# Minibinder substitutions at the interface with a Parcubacteria peptidase

The target is a peptidase from the Parcubacteria group.

Target sequence: MATKFIIHGGFAGHVNDQNDAFFKEILQDTSDNPKVLLVYFAKELDRIPVNKEEDLVQFGRNKGSKSISLQVADEGSFVEQVKNADVIYLHGGNTLKLIETLKKFPRLRELVDGKVVAGESAGAYALSTLFYSKRASGDQASEGLGFVPVQTICHYSGENAEKLPENPKLETLLLPDYQYRVF

Starting binder: MKKELTKKELRKLLNGVMAEAIKAQREEGAPPMSWSEAAERAKEVLKERGQKTEKNEKIVDELAEELAEEDRI

Modelled complex:
Amino acid sequence: MATKFIIHGGFAGHVNDQNDAFFKEILQDTSDNPKVLLVYFAKELDRIPVNKEEDLVQFGRNKGSKSISLQVADEGSFVEQVKNADVIYLHGGNTLKLIETLKKFPRLRELVDGKVVAGESAGAYALSTLFYSKRASGDQASEGLGFVPVQTICHYSGENAEKLPENPKLETLLLPDYQYRVF
Amino acid sequence: MKKELTKKELRKLLNGVMAEAIKAQREEGAPPMSWSEAAERAKEVLKERGQKTEKNEKIVDELAEELAEEDRI
């Protein structure tokens, strides 16, 4: 199976029809018993309990007949957790912290081969080749891990598209909240 | 047992209250909880623990406002 990437514009924790579609997209190509790795490296530690309960809500309402297991990513066990997972879900938060943490795992691109890899907000930026985030980038586009040949603005409200350079090798993704793209 | 908690400890308490509320919504059909309601619940927990002080409660209210704003961005 080719690796499936899903790039989400933000606020995936909100319950609505667009986010229901996103969680169904995550699960669509998985087995009946998918193992989901929840990556909160972008989050403050004290926020993780809320984010986990929000994920339980979102996956629970969108799983249909599937039996999903959810596991929280831990840096010390991350390589083994990724190997065992069917889905890697990168949550938003501090974009630079997320990218710096993921760079500690130089074989990550290989480790996710054949899996579903979803990124929301900061997670979407980490999967992108370039991104612009007013909080993280200042005046110029920044580099993600380059897993997907895109240049991305999340939370898109009609501003800052000019911050992304013209690059014929990269698709430009201008993603409002709740919207997603599949690659 | 100290009566006054750090901002970090109070933030952890407040997030724990909200996580339990979301769990109750998911498992029991409980109504959604706002951050303002979570703050009032956190103050009840502080009282039960002998930690209801004006300083702790002021910090809880400030944190709830900050967390509500984070959810809107």

All structures and outcomes described here are computed predictions of the binding interface, not measurements.

## Helix 1 and the target's Asp46 and Glu53

In trial 1, K12R and K23P together are predicted to weaken the association greatly. In the starting binder, Lys12 only grazes the target's Asp46 and Lys23 rests against its Glu53, whereas the variant has no reliable pose. Proline may disrupt helix 1, but the two effects cannot be separated, and neither substitution is kept.

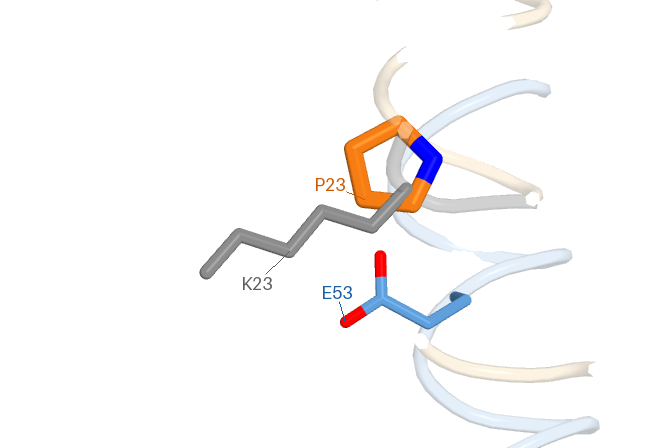
K23P beside the target's Glu53, with the old side chain gray, the new one orange and target residues blue. Dashes in these pictures mark polar contacts in a single prediction; some don't hold up in repeat predictions, and the text doesn't count them.

Trial 2, combining K12F and R26F, probably binds far worse than the parent sequence in the model. The binder's Arg26 forms a salt bridge with the target's Glu53 and lies against Leu56 and Val57. Phenylalanine cannot supply that charge, although the change at position 12 may also contribute. No dependable pose emerges, and both are dropped.

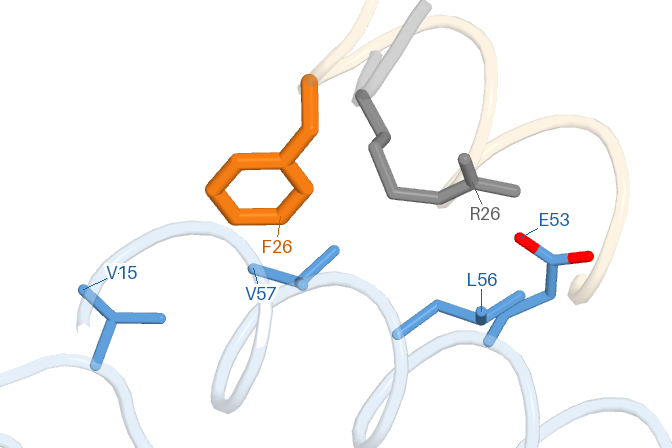
R26F with the target's Val15, Glu53, Leu56 and Val57.

With I22L in trial 3, the binder is expected to hold the target more loosely. Ile22 packs against the target's Glu53, and leucine also reaches Val50 and Glu54. Nearby contacts rearrange, with the binder's Ala19 leaving the target's Pro49 and Lys23 leaving Glu53. Leucine's different branching may unsettle its neighbours, and isoleucine stays.

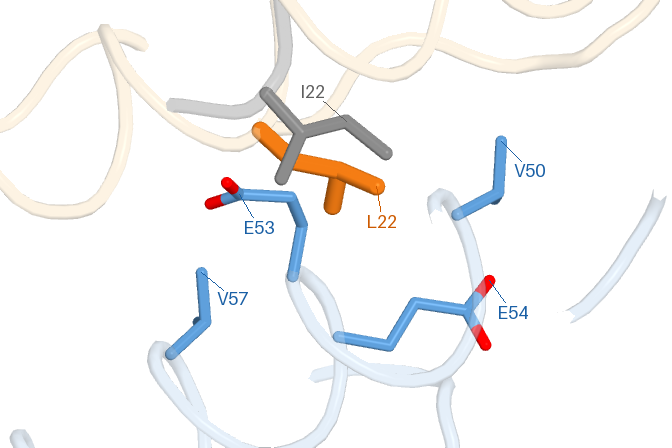
I22L among the target's Val50, Glu53, Glu54 and Val57.

## The binder's C-terminus and the target's loops

In trial 4, R72M and I73E are predicted to strengthen the association. The binder's Arg72 and Ile73 merely brush the target's loops. Met72 now packs on the target's Phe11 and makes a backbone hydrogen bond to His155. Glu73 forms a salt bridge with the target's Arg135, with backbone hydrogen bonds involving Gly93 and Ser121.

A nonpolar chain beside an aromatic ring and an acid beside an arginine plausibly anchor this end, though neither can be credited alone. Both enter the parent sequence.

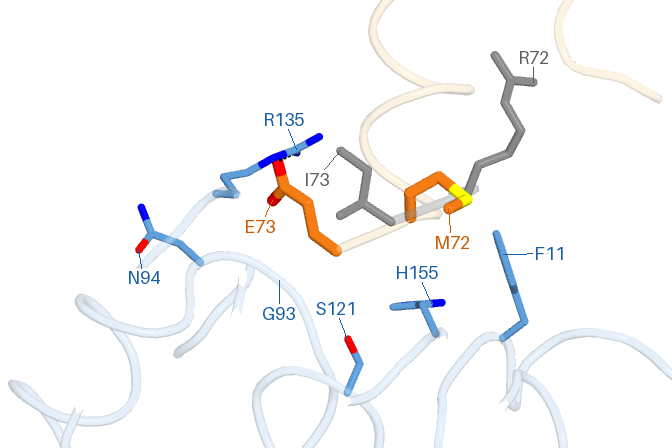
R72M and I73E near the target's Phe11, Gly93, Ser121, Arg135 and His155, with the old binder laid onto the new pose.

## Helix 1 along the target helix, and the terminal acid

The N15L variant of trial 5 is computed to be a probable improvement in binding over the parent sequence. The binder's Asn15 hydrogen-bonds to the backbone of the target's Asp46 and packs against Asp46, Arg47 and Val50. Leucine retains only the Asp46 packing, so its contacts do not explain the gain. Its greater helix propensity may help, as may the binder's Arg11 moving away from the like-charged Arg47. Leu15 is carried forward.

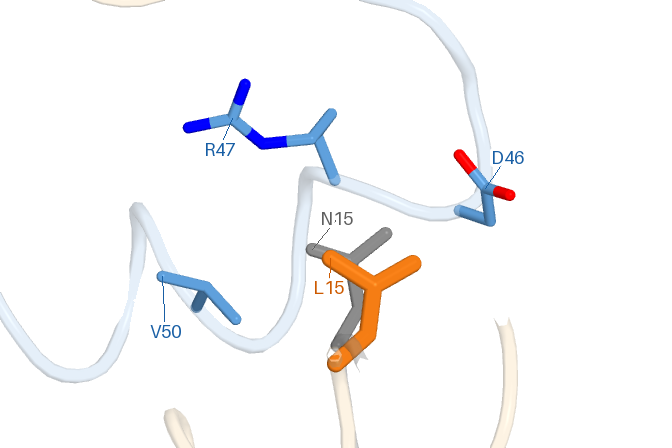
N15L beside the target's Asp46, Arg47 and Val50.

Once R11Y and K23L are introduced in trial 6, modelled binding is much looser. The binder's Arg11 forms a salt bridge with the target's Asp46, and Lys23 lightly touches Glu53. Each substitution removes a positive charge facing an acid, which may be why no credible pose is found. Both are discarded.

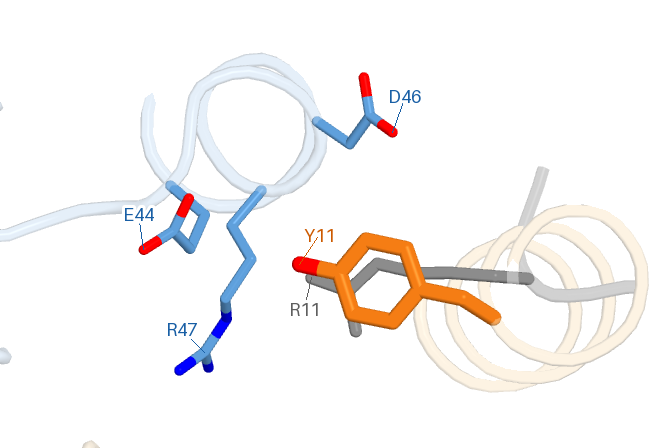
R11Y near the target's Glu44, Asp46 and Arg47.

Trial 7 pairs R11F with E73D, which greatly weakens the predicted association and leaves the pose unresolved. Phenylalanine cannot reproduce the binder's salt bridge from Arg11 to the target's Asp46. Aspartate keeps the charge of Glu73 but is shorter, and may struggle to reach the target's Arg135 while the backbone stays against Gly93 and Ala122. Either could be responsible, and neither is retained.

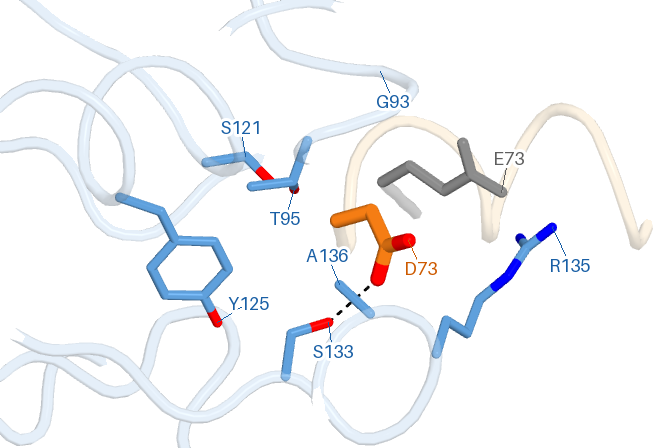
E73D among target residues including Gly93, Ser121 and Arg135.

In trial 8, the model indicates that L15K probably binds far worse than the parent sequence. The binder's Leu15 packs on the target's Asp46, while the lysine variant cannot be placed with confidence. Although Asp46 is acidic, a new positive charge may be unwelcome so near the target's Arg47 and the binder's own Arg11. Leucine remains.

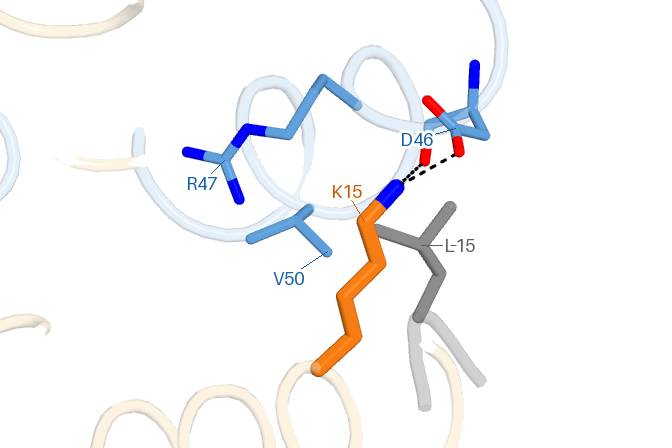
L15K with the target's Asp46, Arg47 and Val50.

With L15P in trial 9, the binder is expected to bind more loosely. Proline still packs on the target's Asp46, and the binder's Ala19 and Lys23 even regain contacts along the target helix. The cost may instead lie in the binder's own helix, since proline lacks the backbone amide hydrogen that helical bonding requires. The substitution is rejected.

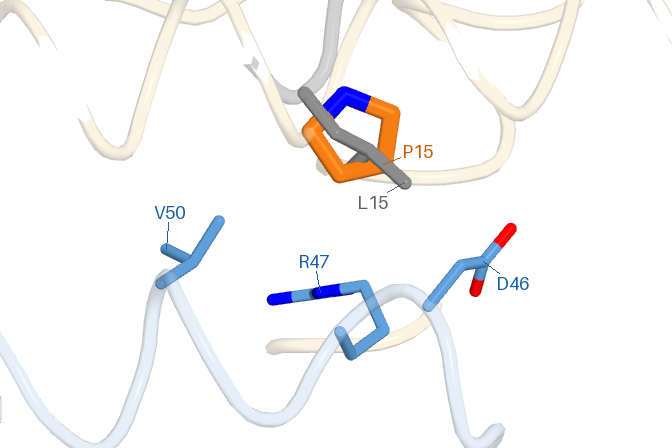
L15P next to the target's Asp46, Arg47 and Val50.

In trial 10, K23L alone is predicted to weaken the association greatly. Lysine and leucine both make only glancing contact with the target's Glu53, so packing does not account for so large an effect. Lysine may attract this acidic patch from a distance, and in the variant the binder's Arg11 again approaches the target's positive Arg47. Lys23 stays.

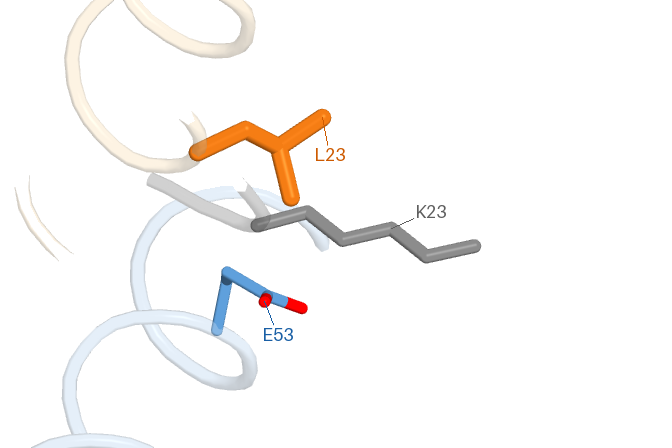
K23L opposite the target's Glu53.

The A19V variant of trial 11 probably binds better than the parent sequence, according to the prediction. The binder's Ala19 scarcely reaches the target's Val50 and Glu53, whereas valine packs against Pro49 and Val50. The binder's Trp35 also settles on Val50, and Lys23 on Glu53. The larger nonpolar side chain appears to fill a gap over this hydrophobic patch, and Val19 joins the parent sequence.

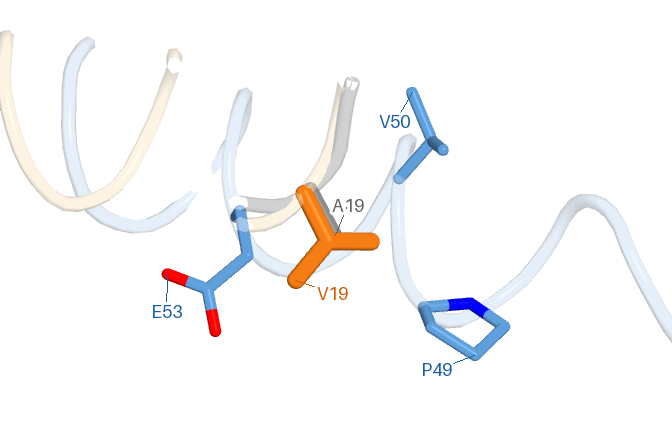
A19V against the target's Pro49, Val50 and Glu53.

## Helix 2 of the binder

With V45L in trial 12, the binder is expected to bind about as before. Neither valine nor leucine at this position makes a lasting contact with the target, consistent with the neutral result. The binder's Met72 gains packing on the target's His155 without evident benefit, and the parent sequence keeps Val45.

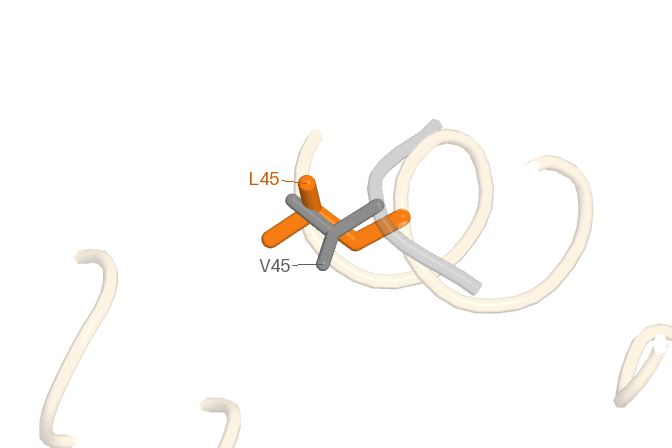
V45L, with no target residue close enough to be drawn.

## Helix 1 and the target's acidic residues

Trial 13 applies L15K to the parent sequence that now carries Val19, and the predicted association is far weaker. Leucine's packing on the target's Asp46 again gives way to an undetermined pose. The added packing at binder position 19 evidently does not offset a charge placed near the target's Arg47, and Leu15 is retained.

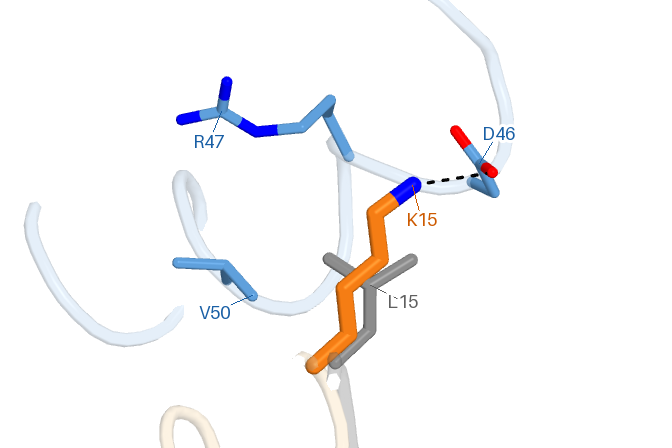
L15K near the target's Asp46, Arg47 and Val50.

In trial 14, R11L is computed to be a probable loss in binding relative to the parent sequence. The salt bridge from the binder's Arg11 to the target's Asp46 becomes a faint touch. The binder's Leu15 gains packing on Arg47 and Val50, but its Arg26 slips off the target's Leu56, and its Asp71 off Phe11. The new packing apparently cannot replace the charge pair, so arginine stays.

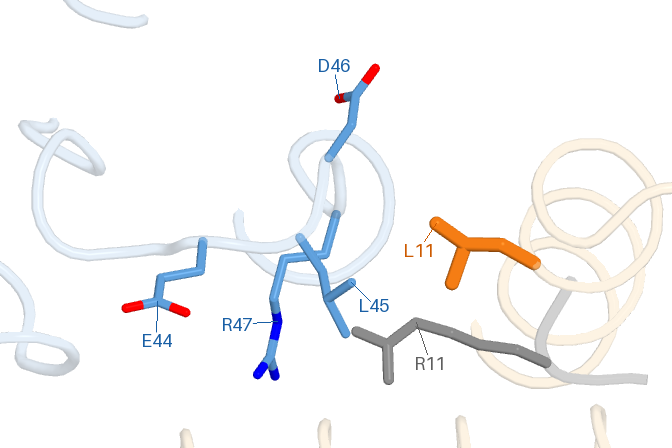
R11L with the target's Glu44, Leu45, Asp46 and Arg47.

Once R11Y is introduced on its own in trial 15, modelled binding is looser. Tyrosine packs on the target's Asp46 and hydrogen-bonds to Glu44, but forfeits arginine's salt bridge. Together with the leucine result, this suggests that the site favors a positive charge over bulk or a neutral hydrogen bond. The substitution is not kept.

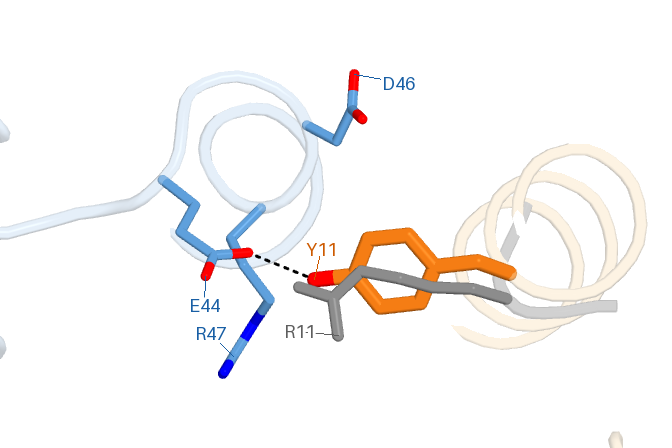
R11Y beside the target's Glu44, Asp46 and Arg47.

In trial 16, K23Y is predicted to weaken the association. The binder's Lys23 packs against the target's Glu53, which tyrosine only skims. As with leucine, a neutral side chain seems a poorer match for this acidic surface, and lysine remains.

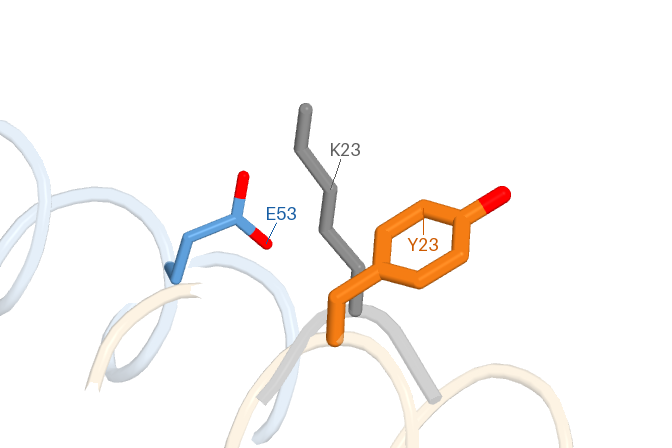
K23Y facing the target's Glu53.

## The resulting complex

The best design carries N15L, A19V, R72M and I73E. It is predicted to bind far better than the starting binder, with a confidently modelled interface.

Final binder: MKKELTKKELRKLLLGVMVEAIKAQREEGAPPMSWSEAAERAKEVLKERGQKTEKNEKIVDELAEELAEEDME

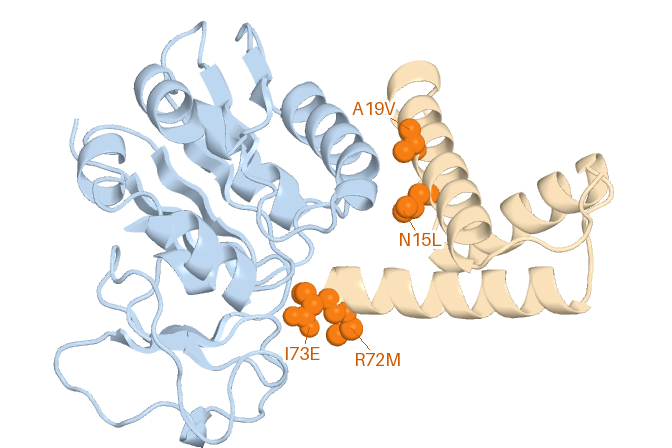
The whole final complex, with the target pale blue, the binder pale orange and side chains that differ from the start as orange spheres.

## What the target favors

The predictions favor a binder helix with a nonpolar middle flanked by positive charges. Arg11 and Arg26 form salt bridges with the target's Asp46 and Glu53, and Lys23 also faces Glu53. Between them, the binder's Leu15 rests on Asp46, Met18 and Val19 cover the Pro49 and Val50 patch with help from Trp35, and Ile22 lies against Glu53 and Glu54.

At the C-terminal end, the modelled interface favors acids opposite the target's arginines: the binder's Glu70 and Asp71 at Arg47, and Glu73 at Arg135. The binder's Leu67 packs on Arg47, and Met72 on the target's Phe11. Met72 and Glu73 are supported as a pair rather than individually.

The predictions disfavor neutral replacements at binder positions 11 and 23, lysine or proline at 15, and leucine at 22. Proline at 23, phenylalanine at 26, aspartate at 73 and the changes at 12 appear only in unfavorable pairs, so their separate costs remain unknown.